The starting design is a 113-residue nanobody modelled against the chi subunit of DNA polymerase III from Pseudomonadota. All structures and binding effects described here are computed, not measured.

Target sequence: MACRVDFYVQATGAPQGHLTLACRVTEKAYQAGHRIYVRCQDKDQASKMDELLWTFSQSSFVPHQLSSSGQSEAPVTIGYGPPSNENAQVIVSLADEPVADFGGFARVAEIVGGESAQRDSGRKRFRFYRDQGLDPVTHEIRL

Starting nanobody: QVQLVESGGGLVQPGRSLRLSCAASGYTGIIEEMAWYRQAPGKQRELVASIWYSGSTNYADSVKGRFTISRDNGKNTVYLQMNSLKPEDTAVYYCNVGWDDYWGQGTQVTVSS

Computed backbone of the complex, before any changes:
Amino acid sequence: MACRVDFYVQATGAPQGHLTLACRVTEKAYQAGHRIYVRCQDKDQASKMDELLWTFSQSSFVPHQLSSSGQSEAPVTIGYGPPSNENAQVIVSLADEPVADFGGFARVAEIVGGESAQRDSGRKRFRFYRDQGLDPVTHEIRL
Amino acid sequence: QVQLVESGGGLVQPGRSLRLSCAASGYTGIIEEMAWYRQAPGKQRELVASIWYSGSTNYADSVKGRFTISRDNGKNTVYLQMNSLKPEDTAVYYCNVGWDDYWGQGTQVTVSS
């Protein structure tokens, strides 16, 4: 009961929509006053997310920094491995693997794209949290 | 307990149509998403189409324009209209409801060339 798990599922199959979805979830968590770690699948995706967070909305400002640039005081850090030394309260995950160390976060936000492989990965991650005794909740997202 | 009753599979010639249906009973609350998956011999199970309670749909690229998913929210029933069938559509088709792993037993669709 210590960690809330939410699954944000892209309802339609627009390509690359899950990155935009991750940006919107991250923005909402930032606006709620949280510190966020965005966990990407790999270095290339982390770079794309770093750029996209600046550009996904003309009216949005989310201060952020890549985790690979060292210790950060930014409220949002982006990486592709374990978080660095900052105290993130929320993890936004684009990775195929579940957040095995979920107990270190108040909230896990799992991002699931519309393509078959991403849906399969998302369902496996959902099963992981259920097997840990958590009660993950799914959210339909139209982009 | 949740029960899924699938129907509509069979053997058809290429270019013909089939309509699959799957009725869910015993589900508590709203079924957020209903879906059809398929598995051909030697292949991984793949998403064919899904439909949310709201009506939002998602299709695999290989079936777009040929297959139509629909649902009757009052009957908790999902349908798959399968037009212009090809031999490559031959598979066991599985109904799936929700994210808590409720799956039908599967129904065979065979499209003979």
């Amino acid at each position: 009961m210590a960690c809330r798990v939410d699954f944000y599922v892209q309802a339609t199959g627009a390509p690359q929509g899950h990155l935009t979805l991750a940006c919107r979830v991250t923005e909402k968590a930032y606006q709620a006053g949280h510190r966020i770690y965005v966990r990407c699948q790999d270095k290339d995706q982390a770079s794309k997310m770093d750029e996209l967070l600046w550009t996904f909305s003309q009216s949005s400002f989310v201060p952020h920094q890549l985790s690979s640039s060292g210790q950060s005081e930014a409220p949002v850090t982006i990486g592709y491995g374990p978080p660095s030394n900052e105290n993130a309260q929320v993890i936004v995950s684009l990775a195929d693997e579940p957040v095995a160390d979920f107990g270190g976060f108040a909230r896990v936000a799992e991002i699931v794209g519309g393509e078959s492989a991403q849906r399969d990965s998302g369902r496996k991650r959902f099963r992981f949290y259920r097997d840990q005794g958590l009660d993950p909740v799914t959210h339909e997202i139209r982009l | 307990q949740v029960q899924l009753v699938e129907s509509g599979g069979g053997l058809v010639q290429p270019g013909r149509s089939l309509r699959l249906s799957c009725a869910a009973s015993g589900y508590t609350g709203i079924i957020e998403e209903m879906a059809w998956y398929r598995q051909a011999p030697g292949k991984q199970r793949e998403l064919v189409a899904s439909i949310w309670y709201s009506g939002s749909t998602n299709y695999a690229d290989s079936v777009k324009g040929r297959f139509t998913i629909s649902r009757d929210n009052g009957k908790n029933t999902v349908y798959l209209q399968m037009n212009s069938l090809k031999p490559e559509d031959t598979a066991v088709y599985y109904c799936n409801v929700g994210w808590d792993d409720y799956w039908g037993q599967g129904t065979q669709v065979t499209v003979s060339s």

Residues are numbered sequentially along each chain, not by an antibody scheme. The nanobody's CDR3 lies against an arginine-rich target helix, where W99 packs among the target's V9, V112, G122, R123, F126 and T138. E33 in CDR1 and L47 in the framework reach the same helix, while CDR2 covers neighboring strands and loops. Each variant is compared with the baseline, the best design so far.

## W52F+Y53R+D101G

The binder's W52 packs against target V9, A11 and E140, Y53 has no consistent contact, and D101 forms a salt bridge with target R127. What does W52F+Y53R+D101G do?

It ranks worse, and the model cannot place it reliably. A smaller ring, a new positive charge and a lost salt bridge could each contribute.

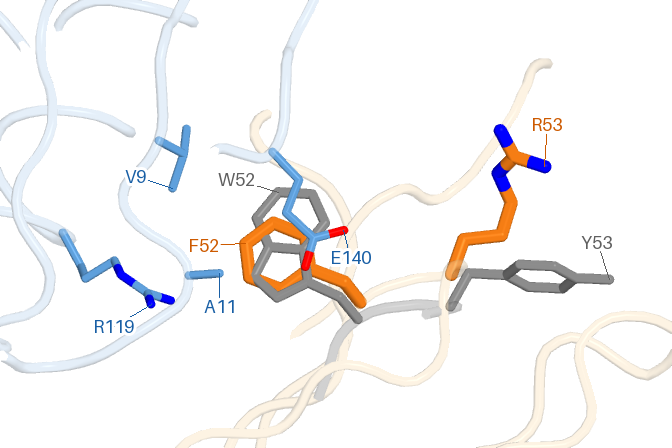
W52F and Y53R near target V9, A11, R119 and E140, with old side chains gray, new ones orange and target residues blue. Each close-up shows one of several predicted models, with close polar atoms joined by dashes; a bond that most other predictions lack is treated as absent in the text.

## S56F+W99V+D100S

The binder's S56 hydrogen-bonds to target E140 and R142, W99 sits between helix and strands, and D100 pairs with target R130. How does S56F+W99V+D100S fare?

Predicted binding is reduced, and the binding mode becomes uncertain. Valine probably cannot fill the tryptophan's space, but the variant also removes a hydroxyl and a charge, so the cause is unresolved.

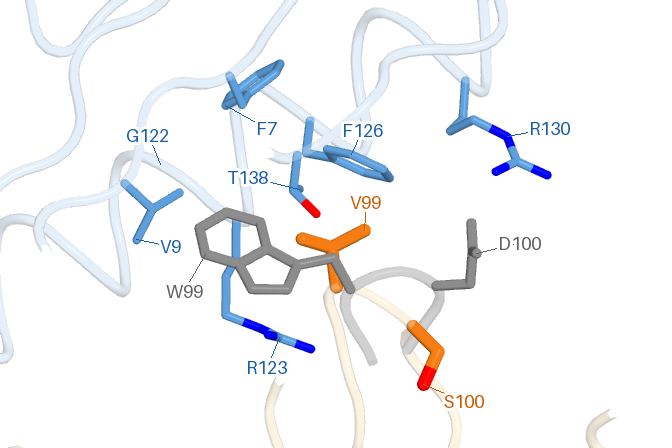
W99V and D100S, overlaid on the baseline pose, near target V9, R123, F126, R130 and T138.

## D100E

D100E lengthens the acid that pairs with target R130. Does that matter?

The mutation is predicted to be helpful, and this variant becomes the baseline. E100 only brushes target F126 and R130, so the contacts do not explain the gain.

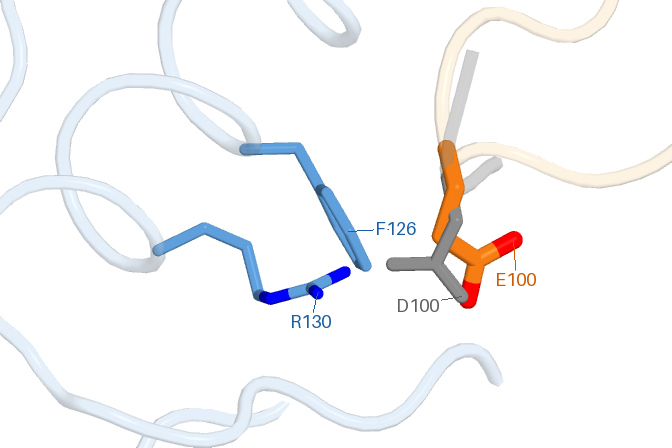
D100E beside target F126 and R130.

## D101G

What happens when D101G removes the side chain that pairs with target R127?

The variant ranks far worse and has no dependable pose. In this baseline the salt bridge may help anchor CDR3, or glycine may leave the loop too flexible.

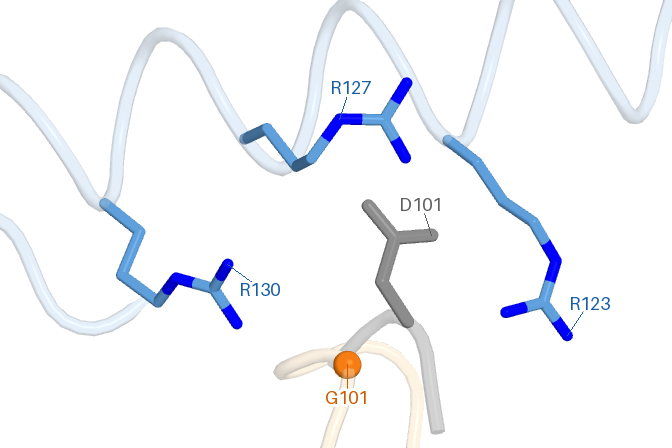
D101G near target R123, R127 and R130.

## D101E

D101E keeps the charge facing target R127 but adds a methylene group. What is the effect?

Predicted binding is reduced, with no clear placement on the target. Charge alone appears insufficient here, and aspartate's shorter reach may fit better.

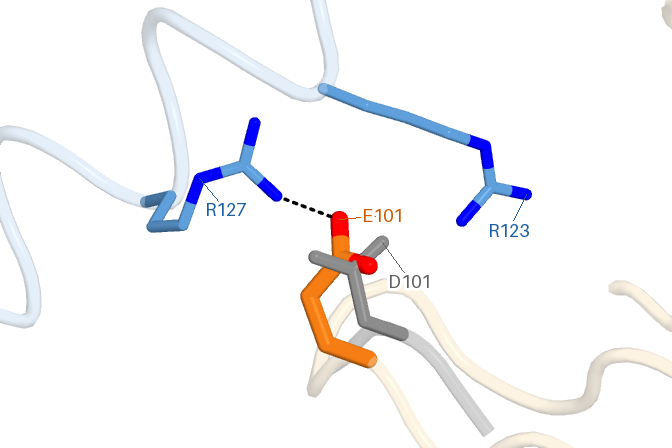
D101E near target R123 and R127.

## E32N

The binder's E32, in CDR1, makes no lasting contact. What does the neutral amide of E32N change?

Predicted binding is essentially unchanged, so the baseline stays. N32 hydrogen-bonds to target T138, including its backbone, and W52 gains packing against target H139. However, the binder's G98 loses its backbone hydrogen bond to target R123, which may offset those gains.

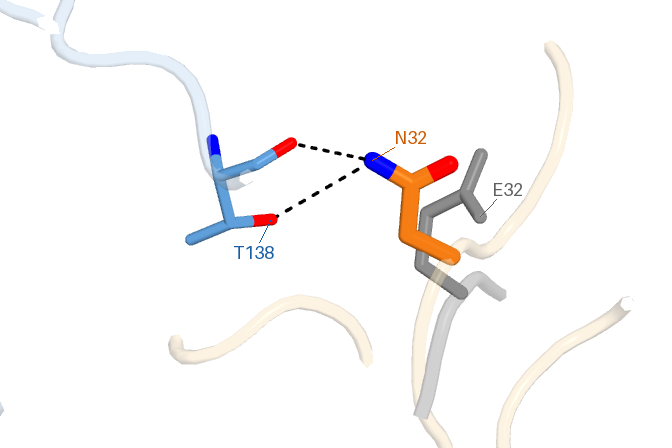
E32N beside target T138.

## D101W

Can D101W trade the salt bridge with target R127 for a large aromatic surface?

This is predicted to be very harmful, and the pose is unresolved. Tryptophan can stack against arginine, but here it apparently does not make up for the aspartate.

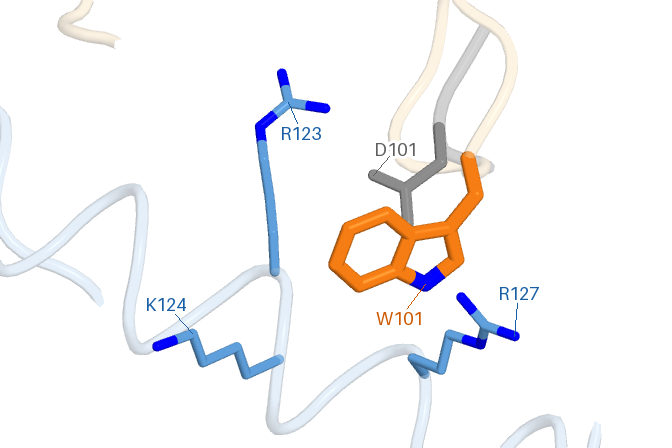
D101W near target R123, K124 and R127.

## S50P+N58F+D101G

The binder's S50 grazes target R119, N58 packs against target T12 and hydrogen-bonds to the backbone of G13 and G114, and D101 pairs with R127. What comes of S50P+N58F+D101G?

Predicted binding is improved, and all three mutations enter the baseline. P50 and L47 now pack against target R119, F58 lies across target A11, T12, G13 and G114, and G101 lightly contacts R123. These small loop residues plausibly offer a good surface for a flat ring. Since D101G alone ranks far worse, S50P, N58F or both apparently compensate for it. A mutation's effect can depend on its background.

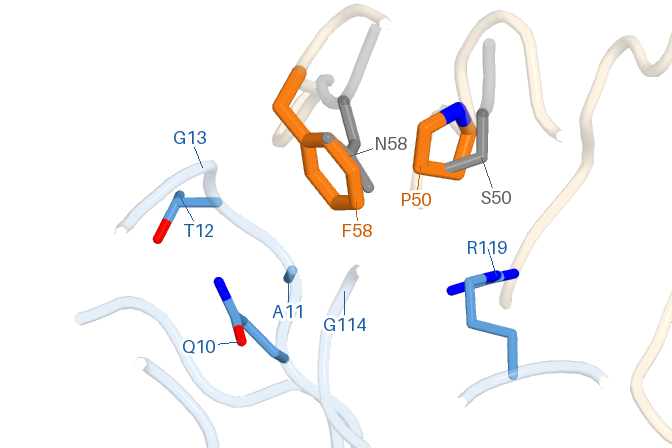
N58F and S50P near target A11, T12, G13, G114 and R119.

## E33F+F58N

The binder's E33 forms salt bridges with target R119 and R123, and F58 covers A11, T12, G13 and G114. How does E33F+F58N compare?

It ranks far worse, and the model finds no convincing arrangement. Both the charge pairing and the newly gained ring are gone, and their costs cannot be separated.

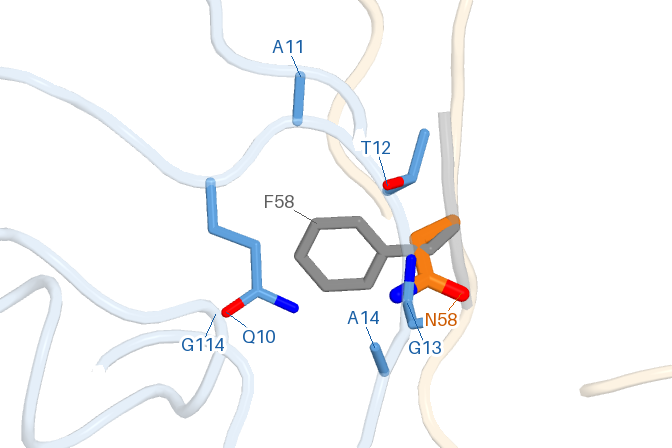
F58N, overlaid on the baseline pose, near target A11, T12, G13 and G114.

## F58W

F58W enlarges the ring lying on target A11, T12, G13 and G114. What follows?

Predicted binding is reduced. W58 packs only against T12 and G13. The binder's L47 also loses its packing and hydrogen bond with target S116, and G98 loses its bond to R123. The larger ring probably shifts the whole nanobody.

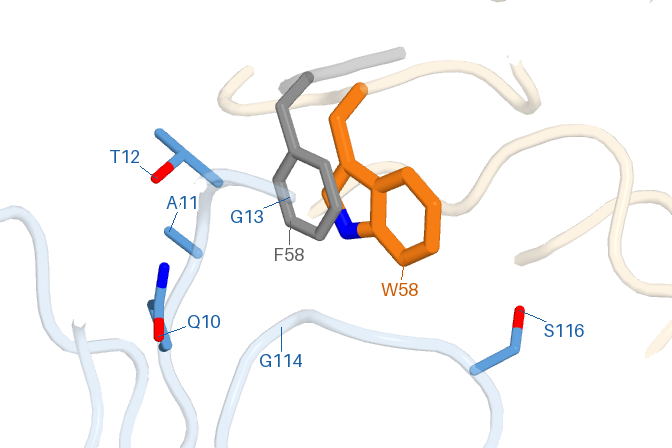
F58W near target A11, T12, G13, G114 and S116.

## E33D

E33D shortens the acid that pairs with target R119 and R123. Does length count here?

The variant ranks far worse and cannot be positioned with confidence. Because the charge is preserved, the likely explanation is that glutamate's reach is needed to engage the arginines.

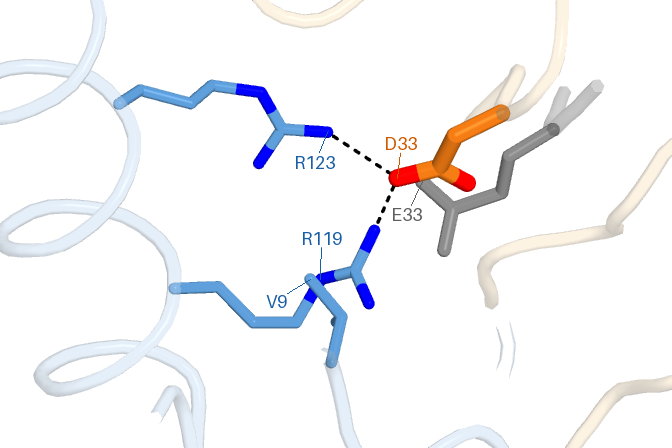
E33D near target V9, R119 and R123.

## S54T+S56R+G98R

The binder's S54 and S56 hydrogen-bond to target E140 and R142, S56 also packs against A11, and the G98 backbone bonds to R123. What does S54T+S56R+G98R do?

Predicted binding is greatly reduced, leaving no reliable pose. The added arginines may crowd the interface and repel the target's own, though no mutation is isolated.

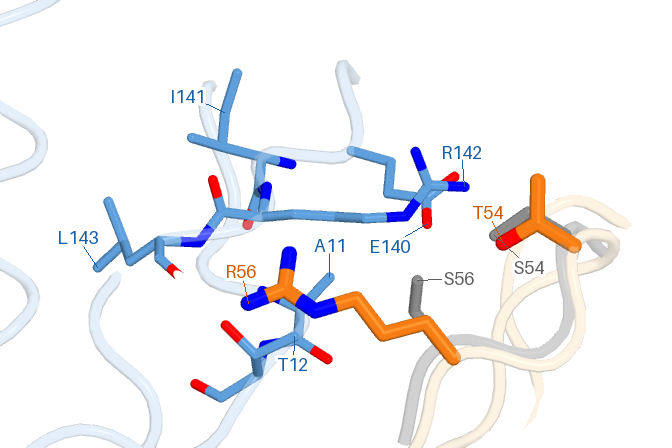
S56R and S54T, overlaid on the baseline pose, near target A11, E140 and R142.

## S54K+T57S+G101I

The binder's S54 bonds to target E140 and R142, T57 skims A11 and T12, and G101 skims R123. How does S54K+T57S+G101I rank?

It ranks far worse, with its placement uncertain. Lysine could pair with E140 but may be too long and too close to R142. Isoleucine could also constrain CDR3, so the blame is unclear.

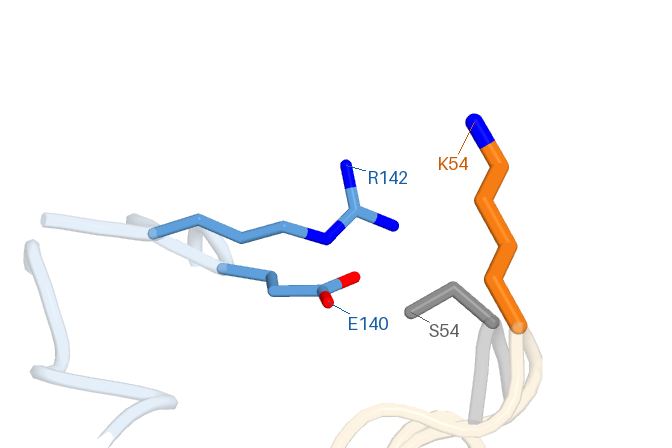
S54K, overlaid on the baseline pose, beside target E140 and R142.

## E32N+F58Y

The binder's E32 has no steady partner, while F58 packs against target A11, T12, G13 and G114. What is the effect of E32N+F58Y?

The pair is predicted to be helpful and joins the baseline. N32 hydrogen-bonds to target T138. Y58 keeps the ring's packing and adds a hydrogen bond to the G114 backbone. E32N alone made little difference earlier, which points toward tyrosine, but neither mutation is tested alone in this background.

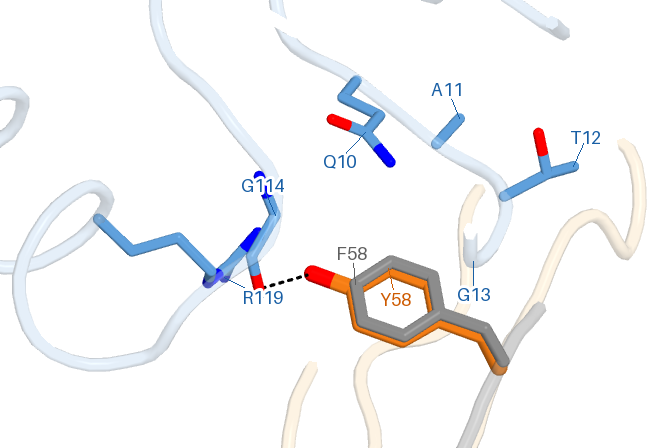
F58Y near target A11, T12, G13 and G114.

## S54F+S56Q+Y58R

The binder's S54 and S56 bond to target E140 and R142, while Y58 covers the A11 to G13 loop and bonds to G114. What happens with S54F+S56Q+Y58R?

Predicted binding is sharply reduced, and no trustworthy pose emerges. Losing both small hydroxyl side chains and the ring probably disrupts much of the CDR2 contact, though their separate shares are unknown.

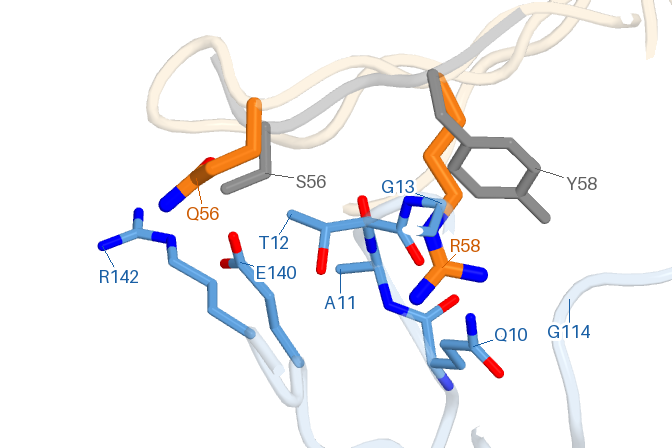
Y58R and S56Q, overlaid on the baseline pose, near target T12, G114, E140 and R142.

## What the predictions favor

The best design carries E32N+S50P+N58Y+D100E+D101G. It ranks far better than the start, and its interface is confidently predicted.

Final nanobody: QVQLVESGGGLVQPGRSLRLSCAASGYTGIINEMAWYRQAPGKQRELVAPIWYSGSTYYADSVKGRFTISRDNGKNTVYLQMNSLKPEDTAVYYCNVGWEGYWGQGTQVTVSS

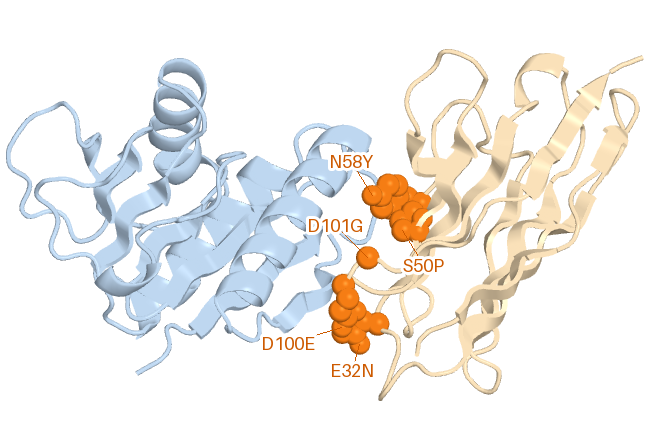
The final complex, with the target pale blue, the binder pale orange and side chains that differ from the start as orange spheres.

Along the target helix, the predictions favor well-placed acids. The binder's E33 pairs with R119 and R123, and E100 forms a salt bridge with R130 in the final model. Binder N96 and the G98 backbone also bond to R123, while L47 holds S116 and R119, where P50 adds packing on its introduction.

Aromatic residues cover the neighboring surface. Binder position 58 favors tyrosine or phenylalanine against target A11 to G13 and G114. W52 lies on target V9, A11 and E140, and W99 packs between helix and strands. Small polar residues supply hydrogen bonds, from S54 and S56 to target E140 and R142, and from N32 to T138. The tryptophans and serines are changed only in combinations, so their individual importance remains an inference.

The predictions argue against shortening E33 or enlarging position 58 to tryptophan and, less certainly, against bulky or basic residues at 54, 56 and 98. They favor keeping D101 unless other changes compensate, as S50P+N58F appears to do for glycine.